# Mutations in a minibinder against a bacterial ethanolamine utilization protein

Target, a bacterial ethanolamine utilization protein: MKKIMLIGRTSCGKTTLTQKLMNEEVKYKKTQAVSYKSRIIDTPGEYVENKIYYKSLLVLSADAKIIILVQSAIDGATLFPPKFSTMFPKKEVIGLVTKIDLEGADIERSKRFLLEAGATEVFTIGLNDKKGLEAIKKRLVMNES

Starting minibinder: SPYEDLDQEKYEGMSNRERYRVLKAILKELEAEGDDEVNQAWIRLIRENMAYLKKLIEEEENQ

A model of the two together, with the target as the first chain:
């Protein structure tokens, strides 16, 4: 099964998303006779400009097929410089805008940040957003082979 | 791009033992940089992944 790596600021909702995806993985496992390991790495993200942190990202992502760049919709700044995705030339890099339900959310700004960073497609998710979660899950399952 | 010179292909083909060794070296570099909260968060993540890799290595070598 393919491994997924989430990259983003600590407060962007990565941990909540990780828990939701892990719960879906457990539910899927219970309904099918499939053996799999945890595929989600939740990274610290406050400072990705350090070379040691970049090397860490590369090593931790070594067997990951999908990188998810996570941007909070209420964050006016981004961690991801333009073309950040070039760190991962053989991987799928997608974007996820979180916290779209909160006051002050700016979805279009957040999508722009992620596209400039090199995400090839961008998803959105808010609190208790079953449709948003299902869209992400469908995208991740489509890349299982 | 400041990331163009990173040799991503070198890490893509590593065995679990090779990844463990590289993470151990990274851990030593992080521990030498000090104890700010971001650095400590990376240290925790690296240690968690080393523990996971150690389990995988044991499983591979017991087959």
């Amino acid at each position: 099964m393919k491994k997924i790596m989430l990259i983003g600021r600590t407060s962007c909702g990565k941990t909540t998303l990780t828990q939701k995806l892990m719960n879906e993985e457990v539910k899927y496992k219970k309904t099918q006779a499939v053996s799999y390991k945890s595929r989600i790495i939740d990274t610290p993200g406050e400072y990705v400009e350090n070379k040691i942190y970049y090397k860490s990202l590369l090593v931790l992502s070594a067997d990951a097929k999908i990188i998810i760049l996570v941007q909070s919709a209420i964050d006016g700044a981004t961690l991801f410089p333009p073309k950040f995705s070039t760190m991962f030339p053989k991987k799928e890099v997608i974007g996820l805008v979180t916290k779209i339900d909160l006051e002050g959310a700016d979805i279009e700004r957040s999508k722009r940040f992620l596209l400039e960073a090199g995400a090839t497609e961008v998803f959105t998710i808010g609190l208790n957003d079953k449709k948003g979660l299902e869209a992400i899950k469908k995208r991740l399952v489509m890349n299982e082979s | 791009s400041p990331y163009e010179d990173l040799d991503q292909e070198k890490y893509e083909g590593m065995s679990n033992r090779e990844r463990y060794r590289v993470l151990k070296a990274i851990l030593k570099e992080l521990e030498a940089e000090g104890d700010d909260e971001v650095n400590q968060a990376w240290i925790r993540l690296i240690r968690e992944n080393m523990a996971y890799l150690k389990k995988l290595i044991e499983e591979e070598e017991n087959q």

All structures and binding effects described here were computed, and none were measured.

## D7T + Y11F + E29D

The mutant D7T + Y11F + E29D ranked higher than the starting design and became the incumbent, the best design so far. In binder helix 1, Y11 had packed on target K55, L58 and V59, whereas F11, lacking the hydroxyl, lay on the nonpolar V59 and A62. T7, in the N-terminal loop, grazed target L58, and D29 in helix 2 settled against target I52. Binder Y3 also moved from target Y54, F84 and M87 to K55. The gain could not be assigned to any single mutation.

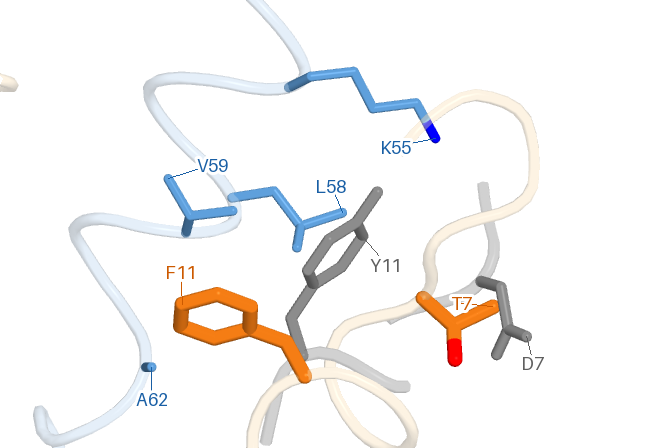
Y11F and D7T near target K55, L58, V59 and A62, with old side chains gray, new ones orange and target residues blue. Each close-up shows one of several predicted models, with close polar atoms joined by dashes; the discussion ignores those that don't recur across predictions.

## I26N

I26N reduced predicted binding. The isoleucine, in binder helix 2, had packed on target K55 and V59, and the mutant could not be placed on the target with confidence. A polar amide was probably a poor match for valine and the hydrocarbon stem of lysine.

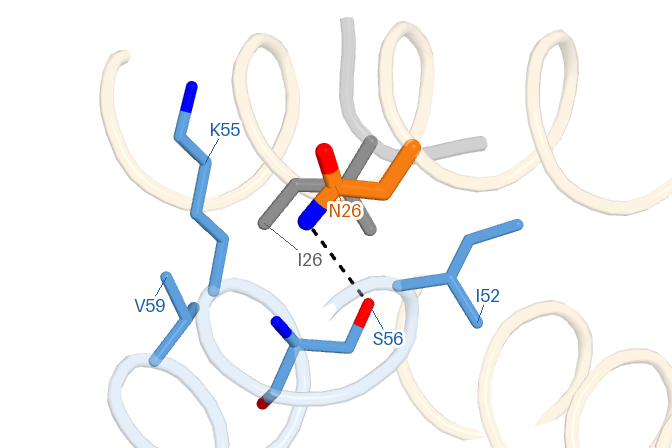
I26N with target I52, K55, S56 and V59.

## I26Y

I26Y ranked far lower than the incumbent and also yielded no reliable binding mode. Tyrosine offered ample nonpolar surface, but its ring may have been too large for the space beside target K55 and V59. Both results suggested a need for a compact hydrophobic side chain, and I26 was retained.

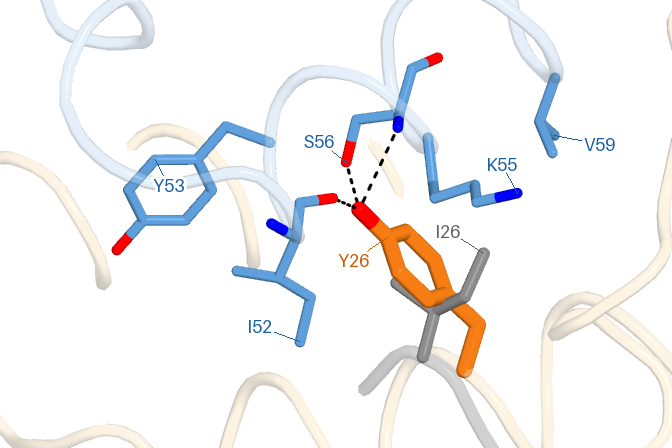
I26Y with target I52, Y53, K55, S56 and V59.

## N49K

Predicted binding improved with N49K, which was carried forward. In binder helix 3, N49 had packed on target L60. Lysine preserved that contact and added a salt bridge to target D63, the likely source of the gain. Elsewhere, binder Y3 and I26 picked up target I52, while binder L45 left target I41.

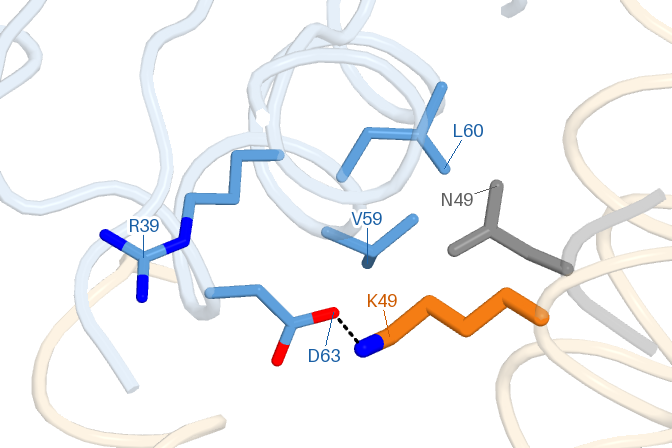
N49K with target R39, V59, L60 and D63.

## L6Q + L23M + K49V

The mutant L6Q + L23M + K49V underperformed badly in silico and was discarded. In the incumbent, the backbone of L6 had hydrogen-bonded to target K55, L23 in helix 2 had packed on target V59, and K49 had touched target L60 and paired with D63. The mutant's placement was uncertain. Valine could not form the salt bridge, but the other two mutations may have contributed as much or more.

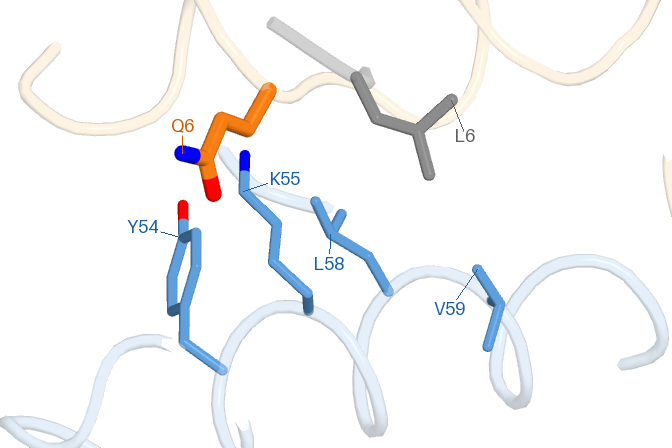
L6Q, laid onto the incumbent's pose, with target Y54, K55, L58 and V59.

## E33F

E33F left predicted binding essentially unchanged and was not adopted. Glutamate in binder helix 2 had packed on target I52, and phenylalanine extended this contact to target N50 and Y53. Binder V38, however, lost its hold on Y53, so the ring may only have redistributed the packing.

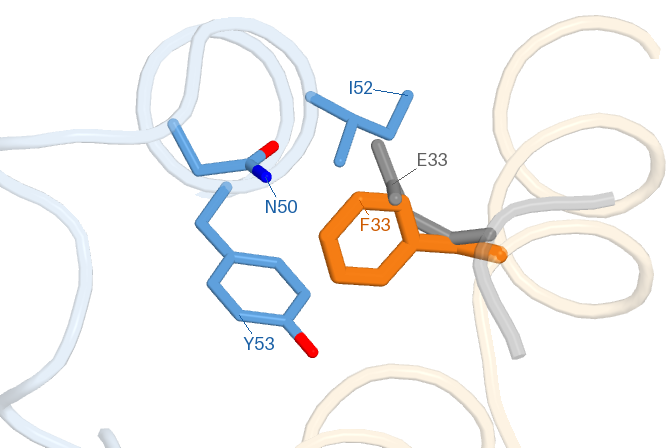
E33F with target N50, I52 and Y53.

## E4G + A41I + K49H

The mutant E4G + A41I + K49H ranked level with the incumbent, which stayed in place. Loop position 4 only brushed target K55 with either residue, and I41 in binder helix 3 packed on target P44 as alanine had. H49 kept target L60 but lost the salt bridge to D63. New packing of binder V38 on target P44 and binder L45 on target T43 may have compensated, although the individual effects were not separated.

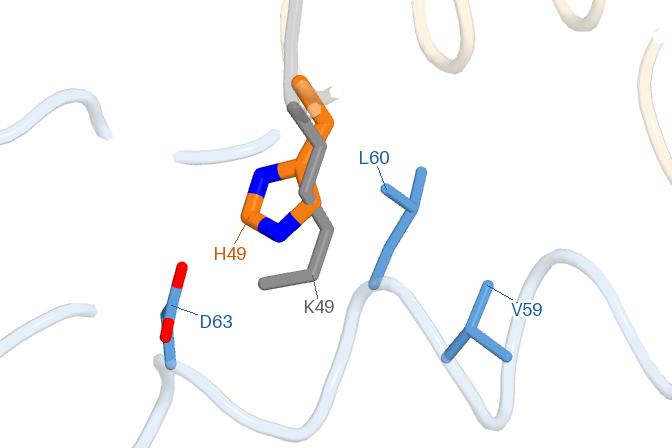
K49H with target V59, L60 and D63.

## Y3F

The modelled interaction became weaker with Y3F, and tyrosine was kept. Y3, in the binder's N-terminal loop, had packed on target I52 and K55, but F3 reached only K55. The hydrogen bond from the binder L6 backbone to K55 disappeared, as did the contact of binder I26 with I52. The hydroxyl may have helped position the loop, though it had no modelled hydrogen bond to the target.

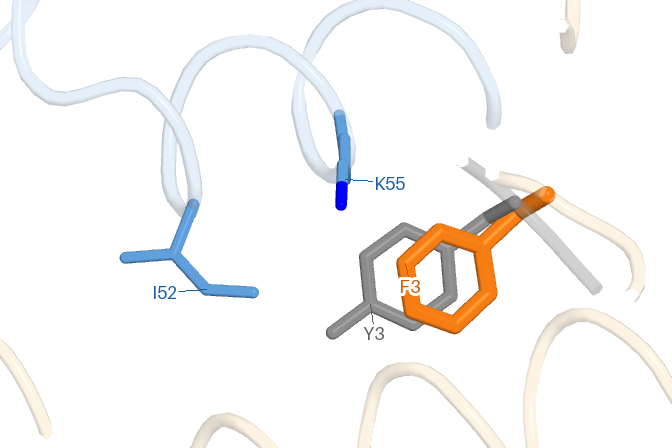
Y3F with target I52 and K55.

## L30P

L30P sharply reduced predicted binding and was rejected. Leucine had packed on target I52 and Y53, and no dependable model of the complex emerged without it. Proline lacks a backbone NH, so it probably distorted binder helix 2 as well as removing a hydrophobic contact.

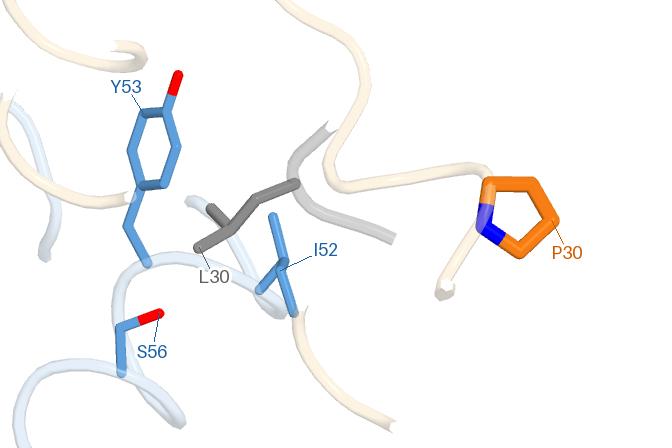
L30P, laid onto the incumbent's pose, with target I52, Y53 and S56.

## E9N

E9N ranked far below the incumbent, with no well-defined binding mode. E9, in binder helix 1, had only packed on target P89, which did not explain so large a drop. Asparagine's lower helix propensity, or the loss of negative charge near target K90, may have mattered. Glutamate was retained.

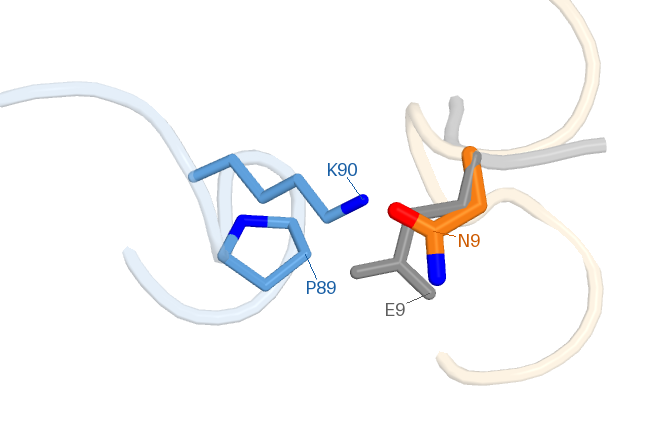
E9N with target P89 and K90.

## Q8L

Q8L outperformed the incumbent in silico and replaced it. Q8, in binder helix 1, had packed on target L58 and K91 and hydrogen-bonded to S61. Leucine gave up that bond but kept the packing and extended it to target A62, F88 and P89, while binder E12 lost contact with A62. Filling this largely nonpolar site appeared to be worth more than the hydrogen bond.

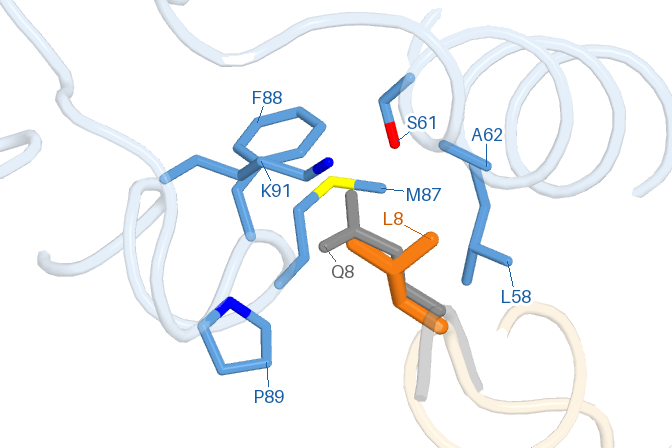
Q8L with target L58, S61, A62, F88, P89 and K91.

## E4K

Predicted binding fell with E4K, so it was dropped. Glutamate had made marginal contact with target K55, and lysine made no persistent contact with the target. The binder L6 backbone also lost its hydrogen bond to K55. Repulsion between the lysines may have displaced the loop, which would fit the earlier tolerance of uncharged glycine in a combined mutant.

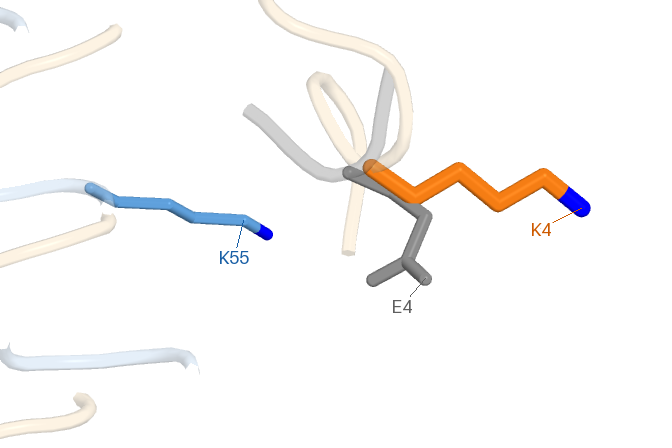
E4K with target K55.

## W42H

W42H made the modelled interaction much stronger, and the mutant became the incumbent. Tryptophan in binder helix 3 had spread across target T43, P44, Y53, S56, L57 and L60. Histidine packed only on Y53, S56 and L57, but it also hydrogen-bonded to S56.

The surrounding interface shifted too. Binder D36 gained a hydrogen bond to target Y47, and binder I26 and E33 reached target S56 and Y53, respectively. Binder Y3 and I26 left target I52, and binder K49 left target L60. The smaller, polar ring probably satisfied the serine hydroxyl while letting the helices seat more favorably.

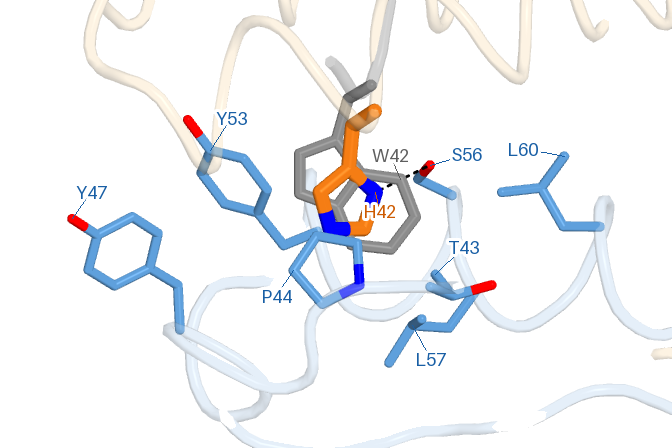
W42H with target T43, P44, Y47, Y53, S56, L57 and L60.

## H42L

H42L ranked far lower and was not kept. Leucine still packed on target Y53 and S56, but it lost L57 and could not hydrogen-bond to S56. Binder D36 disengaged from target Y47, and binder L6 from target L58. Gains elsewhere, including a salt bridge from binder R19 to target D63, did not compensate. Being smaller than tryptophan was evidently not sufficient at this position.

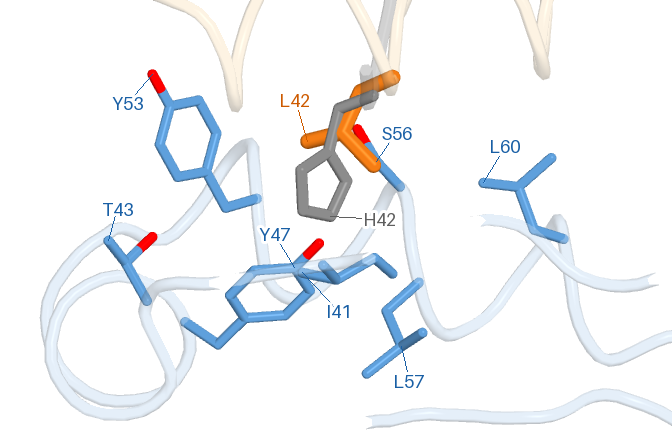
H42L with target Y47, Y53, S56, L57 and L60.

## F11V

A large reduction in predicted binding followed F11V, and phenylalanine stayed. F11 had covered target V59 and A62, whereas valine touched L58 and V59. Binder L8 also lost target A62, binder I26 lost target V59, and binder D29 lost target I52, although R19 and K49 of the binder gained contacts. Valine, short and less suited to helices, probably could not replace the ring's support for the neighboring packing.

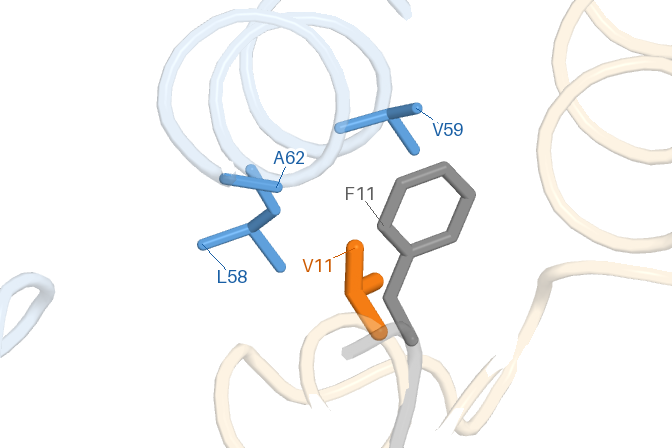
F11V with target L58, V59 and A62.

## H42F

H42F underperformed by a wide margin in silico, leaving histidine in place. Phenylalanine kept the packing on target Y53, S56 and L57 and added T43 and L60, but it made no hydrogen bond to S56. Binder I26 lost target S56, and binder D36 no longer packed on target Y47. Tryptophan, leucine and phenylalanine all lacked the serine bond and all ranked far below histidine, suggesting that it mattered more than broad packing.

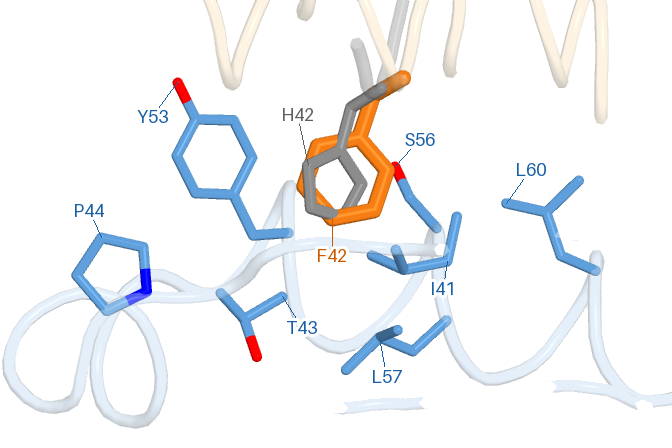
H42F with target T43, Y53, S56, L57 and L60.

## L8V + E12Y + L30V

The mutant L8V + E12Y + L30V ranked lower and was set aside. V8 kept target L58 and K91 but lost A62 and P89, and V30 kept target I52 but lost Y53. In binder helix 1, Y12 traded the salt bridge to target K91 for glancing contacts with A62 and D63. Binder N39 and I46 also lost packing on target Y53 and L60, respectively. Each mutation removed an interaction, so none could be singled out.

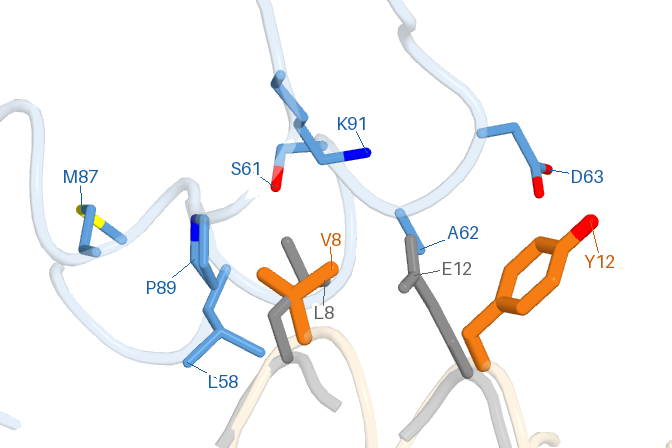
L8V and E12Y with target L58, A62, D63, P89 and K91.

## D5G

D5G made no appreciable difference to predicted binding, and the incumbent stood. Aspartate and glycine alike only skimmed target K55, suggesting that this side chain in the binder's loop contributed little.

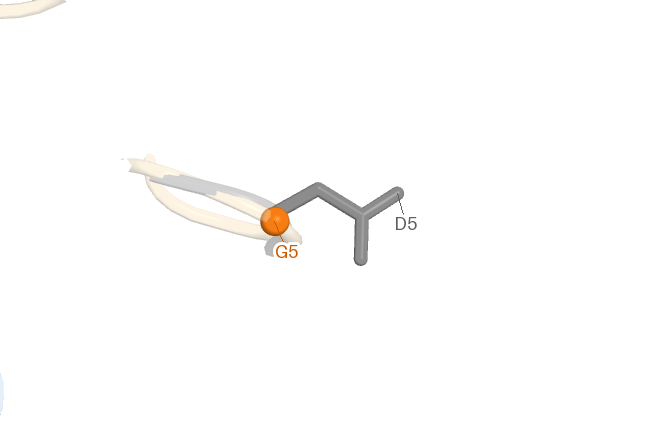
D5G, with no target residue close enough to be drawn.

## Final design and what the predictions favor

The best design carried D7T + Q8L + Y11F + E29D + W42H + N49K. It ranked far higher than the starting design, and its interface was predicted with confidence.

Final minibinder: SPYEDLTLEKFEGMSNRERYRVLKAILKDLEAEGDDEVNQAHIRLIREKMAYLKKLIEEEENQ

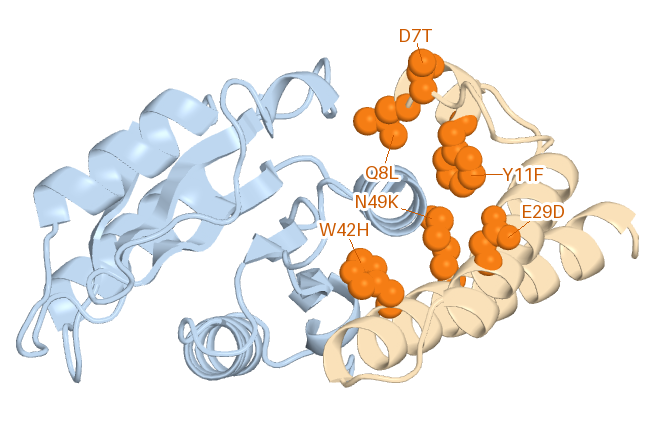
The whole final complex, with the target pale blue, the binder pale orange and side chains that differ from the start as orange spheres.

The predictions favored well-fitted hydrophobic side chains along the target helix surface from I52 to A62. These were leucine at binder position 8 against target L58, A62 and P89, an aromatic ring at 11 over target V59 and A62, isoleucine at 26 beside target K55 and V59, and leucine at 30 on target I52 and Y53. Binder L23, L45 and I46 completed the packing around target V59 and L60, but were not tested individually.

The clearest polar preference was for histidine at binder position 42, hydrogen-bonded to target S56. At the edges, the predictions favored lysine at 49 opposite target D63, tyrosine at 3 and glutamate at 9. The final model also paired binder E12 with target K91 and binder D36 with target Y47. Binder positions 5 and 33 tolerated the substitutions tried.

The predictions disfavored purely hydrophobic or bulky residues at binder position 42, polar or oversized ones at 26, a short side chain at 11, proline at 30, asparagine at 9 and a positive charge at 4 near target K55. Broader packing alone did not reliably improve predicted binding.